User: The target is a bacterial thioredoxin-like fold domain-containing protein: MKQLCILFLILFQMSCSNLSPAEQELRKTIDKHLCYDLLETVRQGNTFLTLEELRQQYDYLSVVYLQNGCRPCYPKFIEWQQMADSLHYPDNYSVLFVIQGNSYEGFMNEVLNIDYVKDRYYIIMDPEFKFLEANKDIPRWIIDALVLIDAENKIMMVRAPWLNEKIA

The starting minibinder is: MTYDEAYEEVLRQAPPDVARILREGREALDAVARRNGGLTKREEDAFFYFLLLAQFSIVQGEPNLAESVEDLKFFLLEILQ

A model of the two together, with the target as the first chain:
């Protein structure tokens, strides 16, 4: 009787699906690894560093996926740079932009046509879509959101997709 | 900066409905601290980044701000369990 009640409670909890489809996808991403180690050298403006050097400096990164040629991506990049200047947070956090495209200079020329930016955060260029290929088990709408990862590159938090709604 | 100092700073900036959500997150953190006799580094960091991302949403003036911060609290609570 007790063993059947315990088993029933376990099965009942496992079959509970009160979460929306989006919330279920979010829950499945907790503790998944975000893969970006197939990408090229990290840069901060004209300063270059390895991925290992970046990970040694920060316990936590927000990873932002952008594409060259994506018109909303340029103001989004600018907004992140400017907003971060007003915040006072621990030194163990930063932002990594993964930018699909061949040309850092091409992307930054479009940004600078809109506004001045400082070289505050880190950039990896991804000309061959390696980031999307490596993370194809993560829903694209989560990749397009802001994804916070820990020191083991495990997903801790996802900032909701309505960030794009502010731009719209 | 301690997580308590960060909490008070973000709470000061928050509209009333967001402030309620931040307090609910803090109450959950405090409950874990009492139950376990302290917090792990991961639990403290999760609360810091809950505050960080909530502050980003507040400063940006996002539409549906309370809903956004509720989703952040969802992640916090998943880590704290």
């Amino acid at each position: 009787m007790k063993q059947l009640c315990i088993l029933f409670l376990i099965l009942f909890q496992m079959s509970c699906s009160n979460l929306s489809p989006a919330e279920q996808e979010l829950r499945k991403t907790i503790d998944k690894h975000l893969c970006y180690d197939l990408l090229e050298t990290v840069r901060q403006g004209n300063t270059f560093l390895t991925l290992e050097e970046l990970r040694q400096q920060y316990d936590y990164l927000s990873v932002v996926y952008l594409q060259n040629g994506c018109r909303p991506c340029y103001p989004k990049f600018i907004e992140w740079q400017q907003m971060a200047d007003s915040l006072h947070y621990p030194d163990n956090y930063s932002v990594l932009f993964v930018i699909q495209g061949n040309s850092y200079e091409g992307f930054m020329n479009e940004v600078l046509n809109i506004d001045y930016v400082k070289d505050r955060y880190y950039i990896i260029m991804d000309p061959e879509f390696k980031f999307l290929e490596a993370n194809k088990d993560i829903p694209r709408w989560i990749i397009d959101a802001l994804v916070l990862i820990d020191a083991e590159n495990k997903i801790m938090m996802v900032r909701a997709p309505w960030l794009n709604e502010k731009i719209a | 900066m301690t997580y308590d100092e960060a909490y008070e700073e973000v709470l000061r900036q928050a509209p009333p409905d967001v402030a309620r959500i931040l307090r609910e997150g803090r109450e959950a953190l405090d409950a874990v601290a009492r139950r376990n006799g302290g917090l792990t580094k991961r639990e403290e960091d999760a609360f810091f980044y809950f505050l960080l991302l909530a502050q980003f949403s507040i400063v940006q003036g996002e539409p549906n701000l309370a809903e956004s911060v509720e989703d952040l609290k969802f992640f916090l609570l998943e880590i704290l369990q």

How does it sit?

Reply: Its third helix lies across the target's Tyr60, Tyr89, Tyr93 and Met157, with polar side chains reaching target Arg159. Its fourth helix covers target Leu26, Arg27 and Ile30. Every structure and binding effect here is a computational prediction, not a measurement.

User: What does L52P do?

Reply: It gives a predicted loss, so the starting design remains the baseline. Binder Leu52, in the third helix, rests against target Tyr89 and Tyr93, whereas the mutant cannot be placed reliably. Proline probably both removes packing and disrupts the helix.

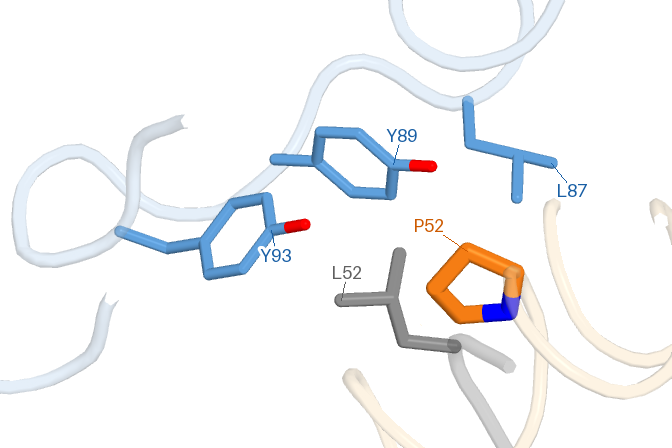
L52P beside target Leu87, Tyr89 and Tyr93, with the old side chain gray, the new one orange and target residues blue. The close-ups each come from a single predicted structure, whose polar contacts are dashed; only those that persist from model to model count as bonds in the text.

User: And L53M, next door?

Reply: The prediction is essentially unchanged, and leucine stays. It touches target Met157, while methionine reaches target Tyr93, Leu146 and Arg159, apparently an even trade.

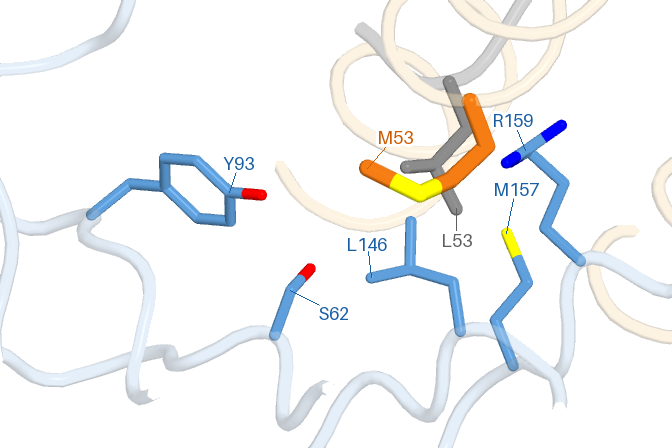
L53M with target Tyr93, Leu146, Met157 and Arg159.

User: What about F56M?

Reply: This mutant is far superior by the score and becomes the baseline. Methionine keeps the third helix's contacts with target Trp80, Met83 and Leu87 and adds Tyr89, while binder Glu62 gains target Pro161. A flexible chain may fit this hydrophobic pocket better than a rigid ring.

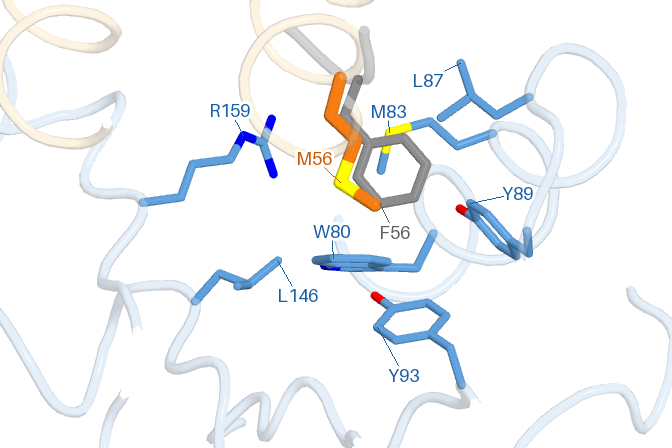
F56M among target Trp80, Met83, Leu87 and Tyr89.

User: How does A46I fare?

Reply: It is computed to be unfavorable and is dropped. Alanine, in the third helix, only grazes target Met156 and Met157. Isoleucine packs against Met156, and binder Phe74 gains target Glu23, so the contacts don't explain the loss.

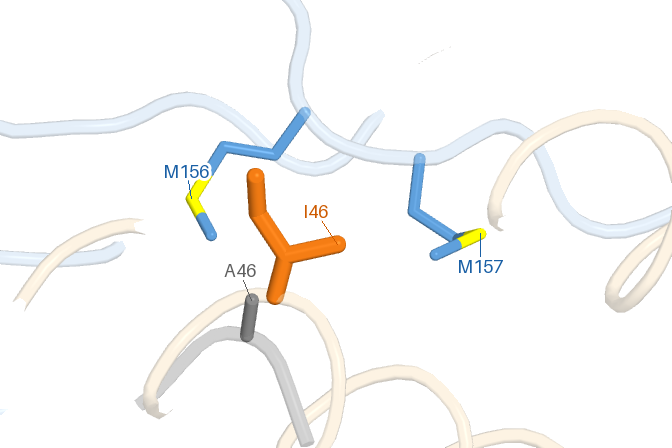
A46I near target Met156 and Met157.

User: What happens with L52A?

Reply: The mutant is expected to be a much weaker binder. In the baseline, Leu52 nestles against target Leu87, Tyr89 and Tyr93; with alanine, no dependable binding arrangement emerges. Since alanine suits helices, the missing hydrophobic bulk is the likely cause. Leucine stays.

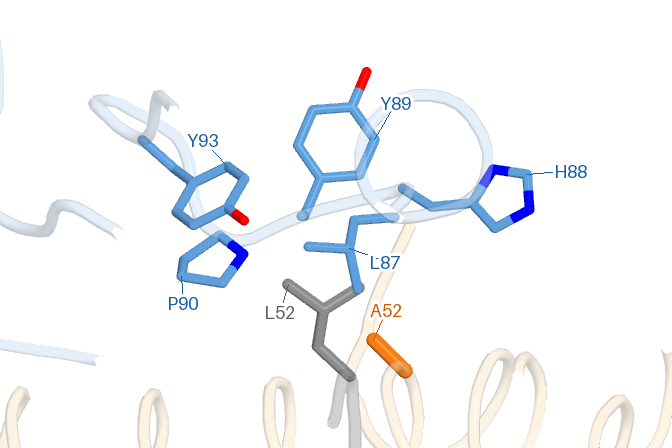
L52A facing target Leu87, Tyr89 and Tyr93.

User: And A46M?

Reply: It comes out level with the baseline, which keeps alanine. Methionine presses against target Met156, as binder Tyr49 now does, but binder Ile79 loses that contact and Gln60 loses its hydrogen bond to target Glu79. The site may accommodate a flexible chain more easily than branched isoleucine.

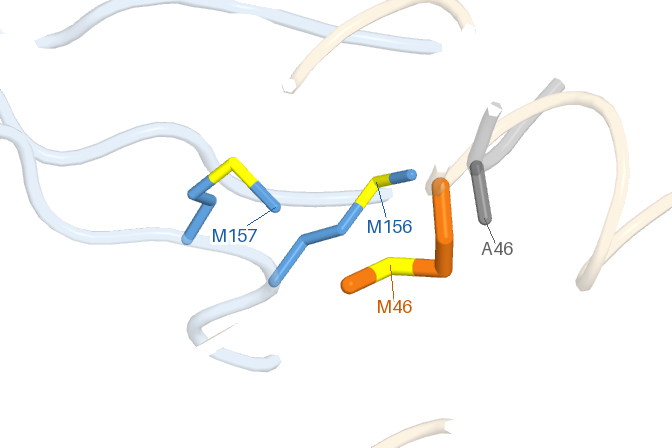
A46M beside target Met156 and Met157.

User: What does A6K do in the first helix?

Reply: It brings a predicted gain and is carried forward. Alanine has no steady target contact, and lysine just brushes target His88. Its longer reach may help, though so slight a contact hardly explains the result.

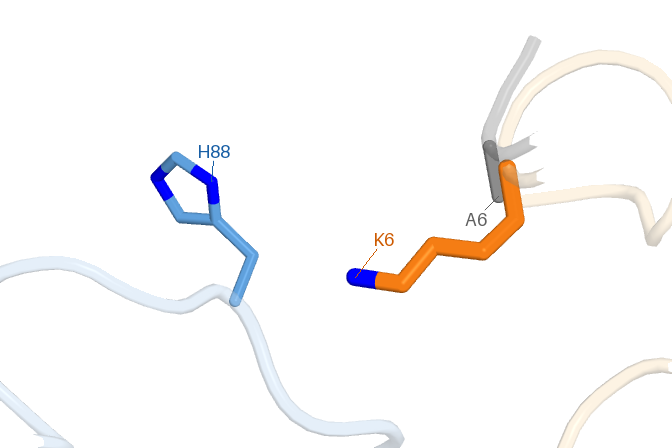
A6K near target His88.

User: How about L72Q in the fourth helix?

Reply: The change is computed to be neutral and is not kept. Leucine lightly touches target Val158 and Arg159, and glutamine also skims Met157. Binder Asp71 and Phe74 gain target Leu26, but binder Ser57 loses its hydrogen bond to target Arg159, among other shifts that may cancel.

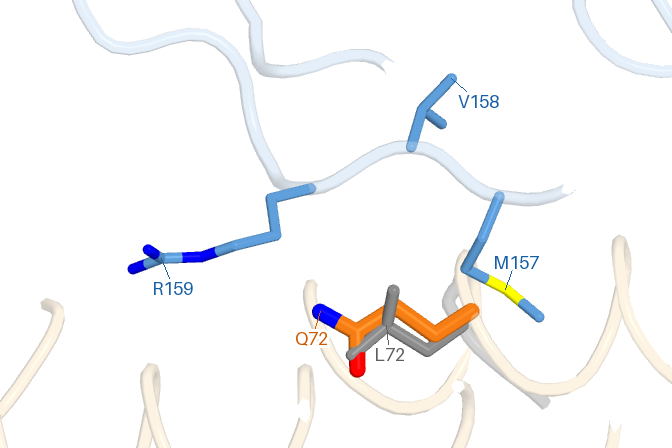
L72Q alongside target Met157, Val158 and Arg159.

User: And R42Q in the third helix?

Reply: Predicted binding hardly moves, so arginine remains. Its salt bridges to target Asp31 and Asp150 vanish, and glutamine finds no steady partner. Those bridges may add little, or new packing elsewhere, such as binder Phe74 against target Ile30, may compensate.

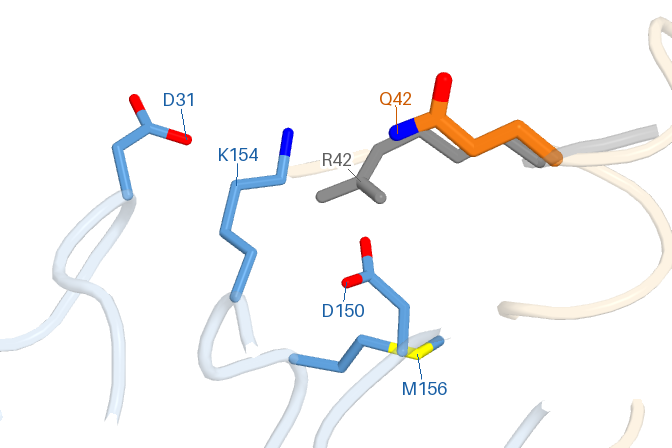
R42Q with target Asp31 and Asp150.

User: What follows from F50R?

Reply: It is predicted to destabilize the complex greatly and is discarded. Both side chains reach from the third helix to target Met157, so the contacts alone don't explain it. Plausibly, holding a charge against this nonpolar surface costs arginine its favorable interactions with water.

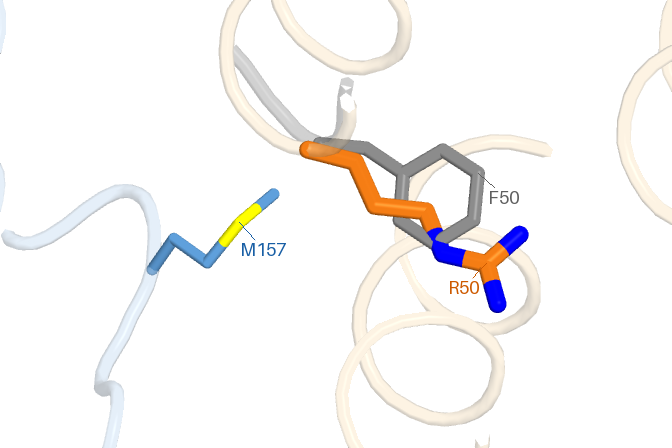
F50R next to target Met157.

User: And its neighbor, Y49L?

Reply: This change is computed to be favorable and joins the baseline. Leucine keeps tyrosine's packing against target Tyr60, Tyr93 and Leu148. Binder Asp45 gains a hydrogen bond to target Asn92, and binder Leu52 gains target Leu87. The smaller side chain may seat the helix better, although Asp45 nears the like-charged target Asp59 and salt bridges from binder Arg42 and Glu78 to target Asp31 and Arg27 are lost.

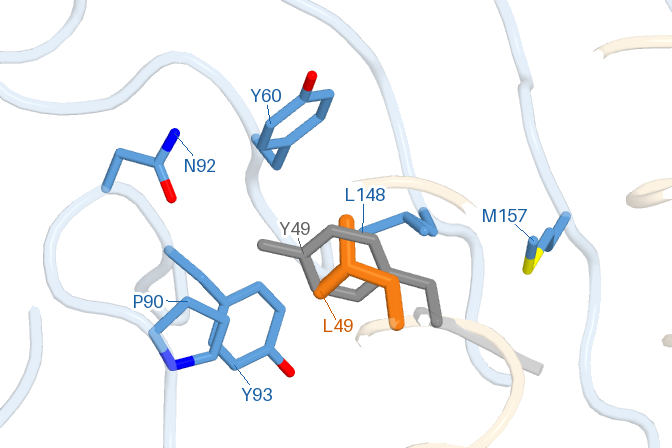
Y49L among target Tyr60, Asn92, Tyr93 and Leu148.

User: What about F75Q in the fourth helix?

Reply: The score shows a near tie, and phenylalanine stays. Glutamine gives up target Ile30 and Met156, retains Leu26, Met157 and Val158, and hydrogen bonds to the Val158 backbone. That bond may offset the reduced packing.

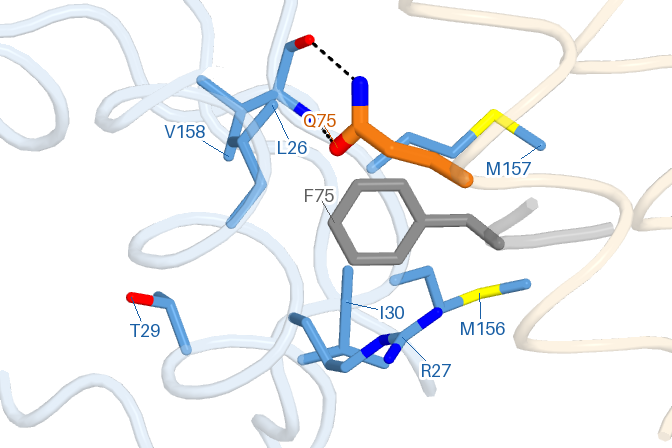
F75Q with target Leu26, Ile30, Met156, Met157 and Val158.

User: And E78Y, one turn along?

Reply: No appreciable difference is predicted, so the baseline stands. Both residues lie against target Ile30. Tyrosine adds a hydrogen bond to target Asp31, which may merely replace bonds to water.

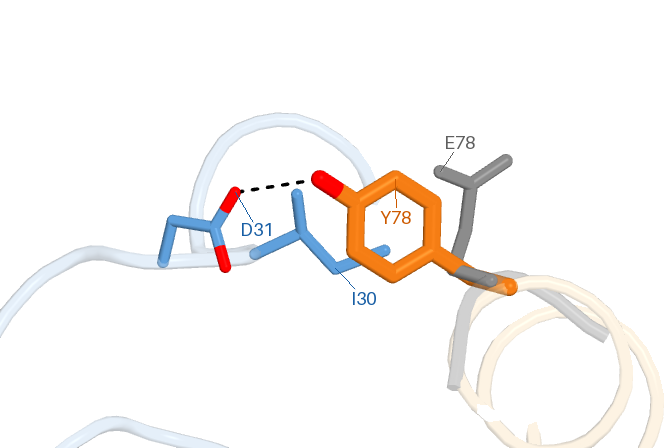
E78Y beside target Ile30 and Asp31.

User: What does N64S do?

Reply: The mutant is expected to bind about equally well and is set aside. This loop asparagine only grazes target Asn164, and serine makes no lasting contact, so little seems to be at stake.

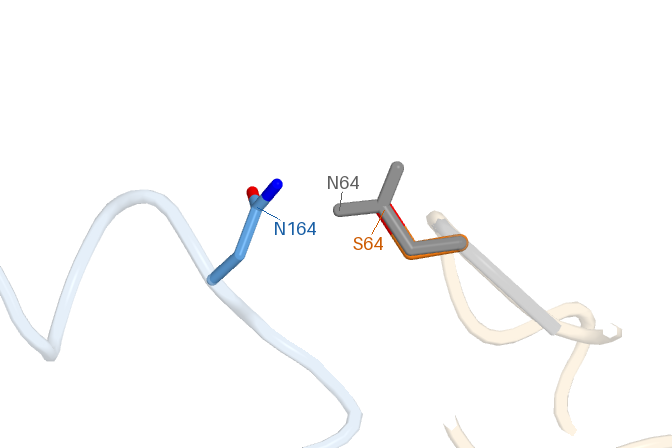
N64S near target Asn164.

User: How does L72V compare?

Reply: It is inferior by the score, so leucine is retained. In the current baseline, binder Leu72 leans on target Arg159, whereas valine meets target Met157 instead. Since glutamine is tolerated in an earlier baseline, valine's shorter reach or poorer fit to a helix may be responsible.

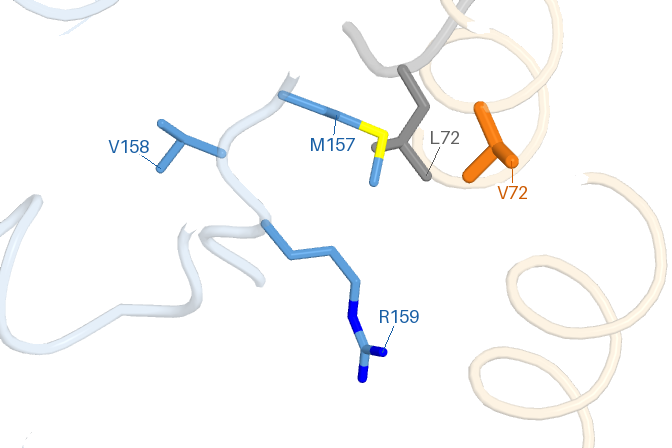
L72V alongside target Met157, Val158 and Arg159.

User: Which design is best overall?

Reply: The one combining F56M, A6K and Y49L: MTYDEKYEEVLRQAPPDVARILREGREALDAVARRNGGLTKREEDAFFLFLLLAQMSIVQGEPNLAESVEDLKFFLLEILQ

It is expected to be a much stronger binder than the start. Its interface is confidently modelled, and in it binder Lys6 hydrogen bonds to the backbone of target His88.

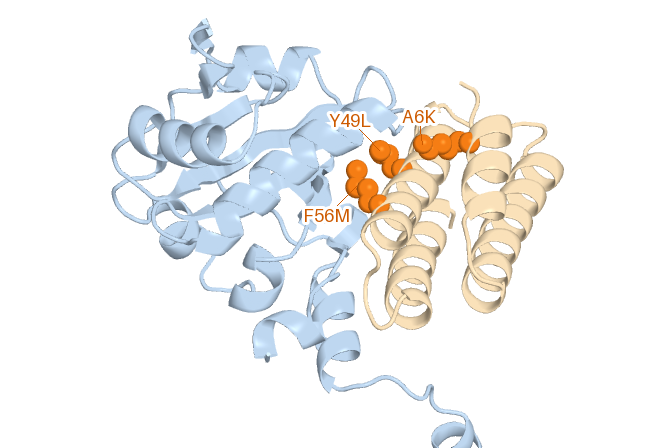
The final complex, target pale blue and binder pale orange, with A6K, Y49L and F56M as orange spheres.

User: What does this target want from a binder?

Reply: The predictions favor a hydrophobic face on the binder's third helix: leucine at 49 and 52 against the target's tyrosines, phenylalanine at 50 against target Met157, leucine or methionine at 53, and methionine at 56 beside target Trp80 and Met83. At 49 and 56, these side chains are preferred to the starting aromatic rings. Around that core, lysine is favored at 6, and binder Ser57, Gln60 and Glu62 offer polar partners to target Arg159, though no mutant tests them directly.

Binder positions 42, 64, 75 and 78 tolerate the changes tried. The predictions argue against proline or alanine at 52, arginine at 50, and side chains that branch next to the backbone at 46 and 72.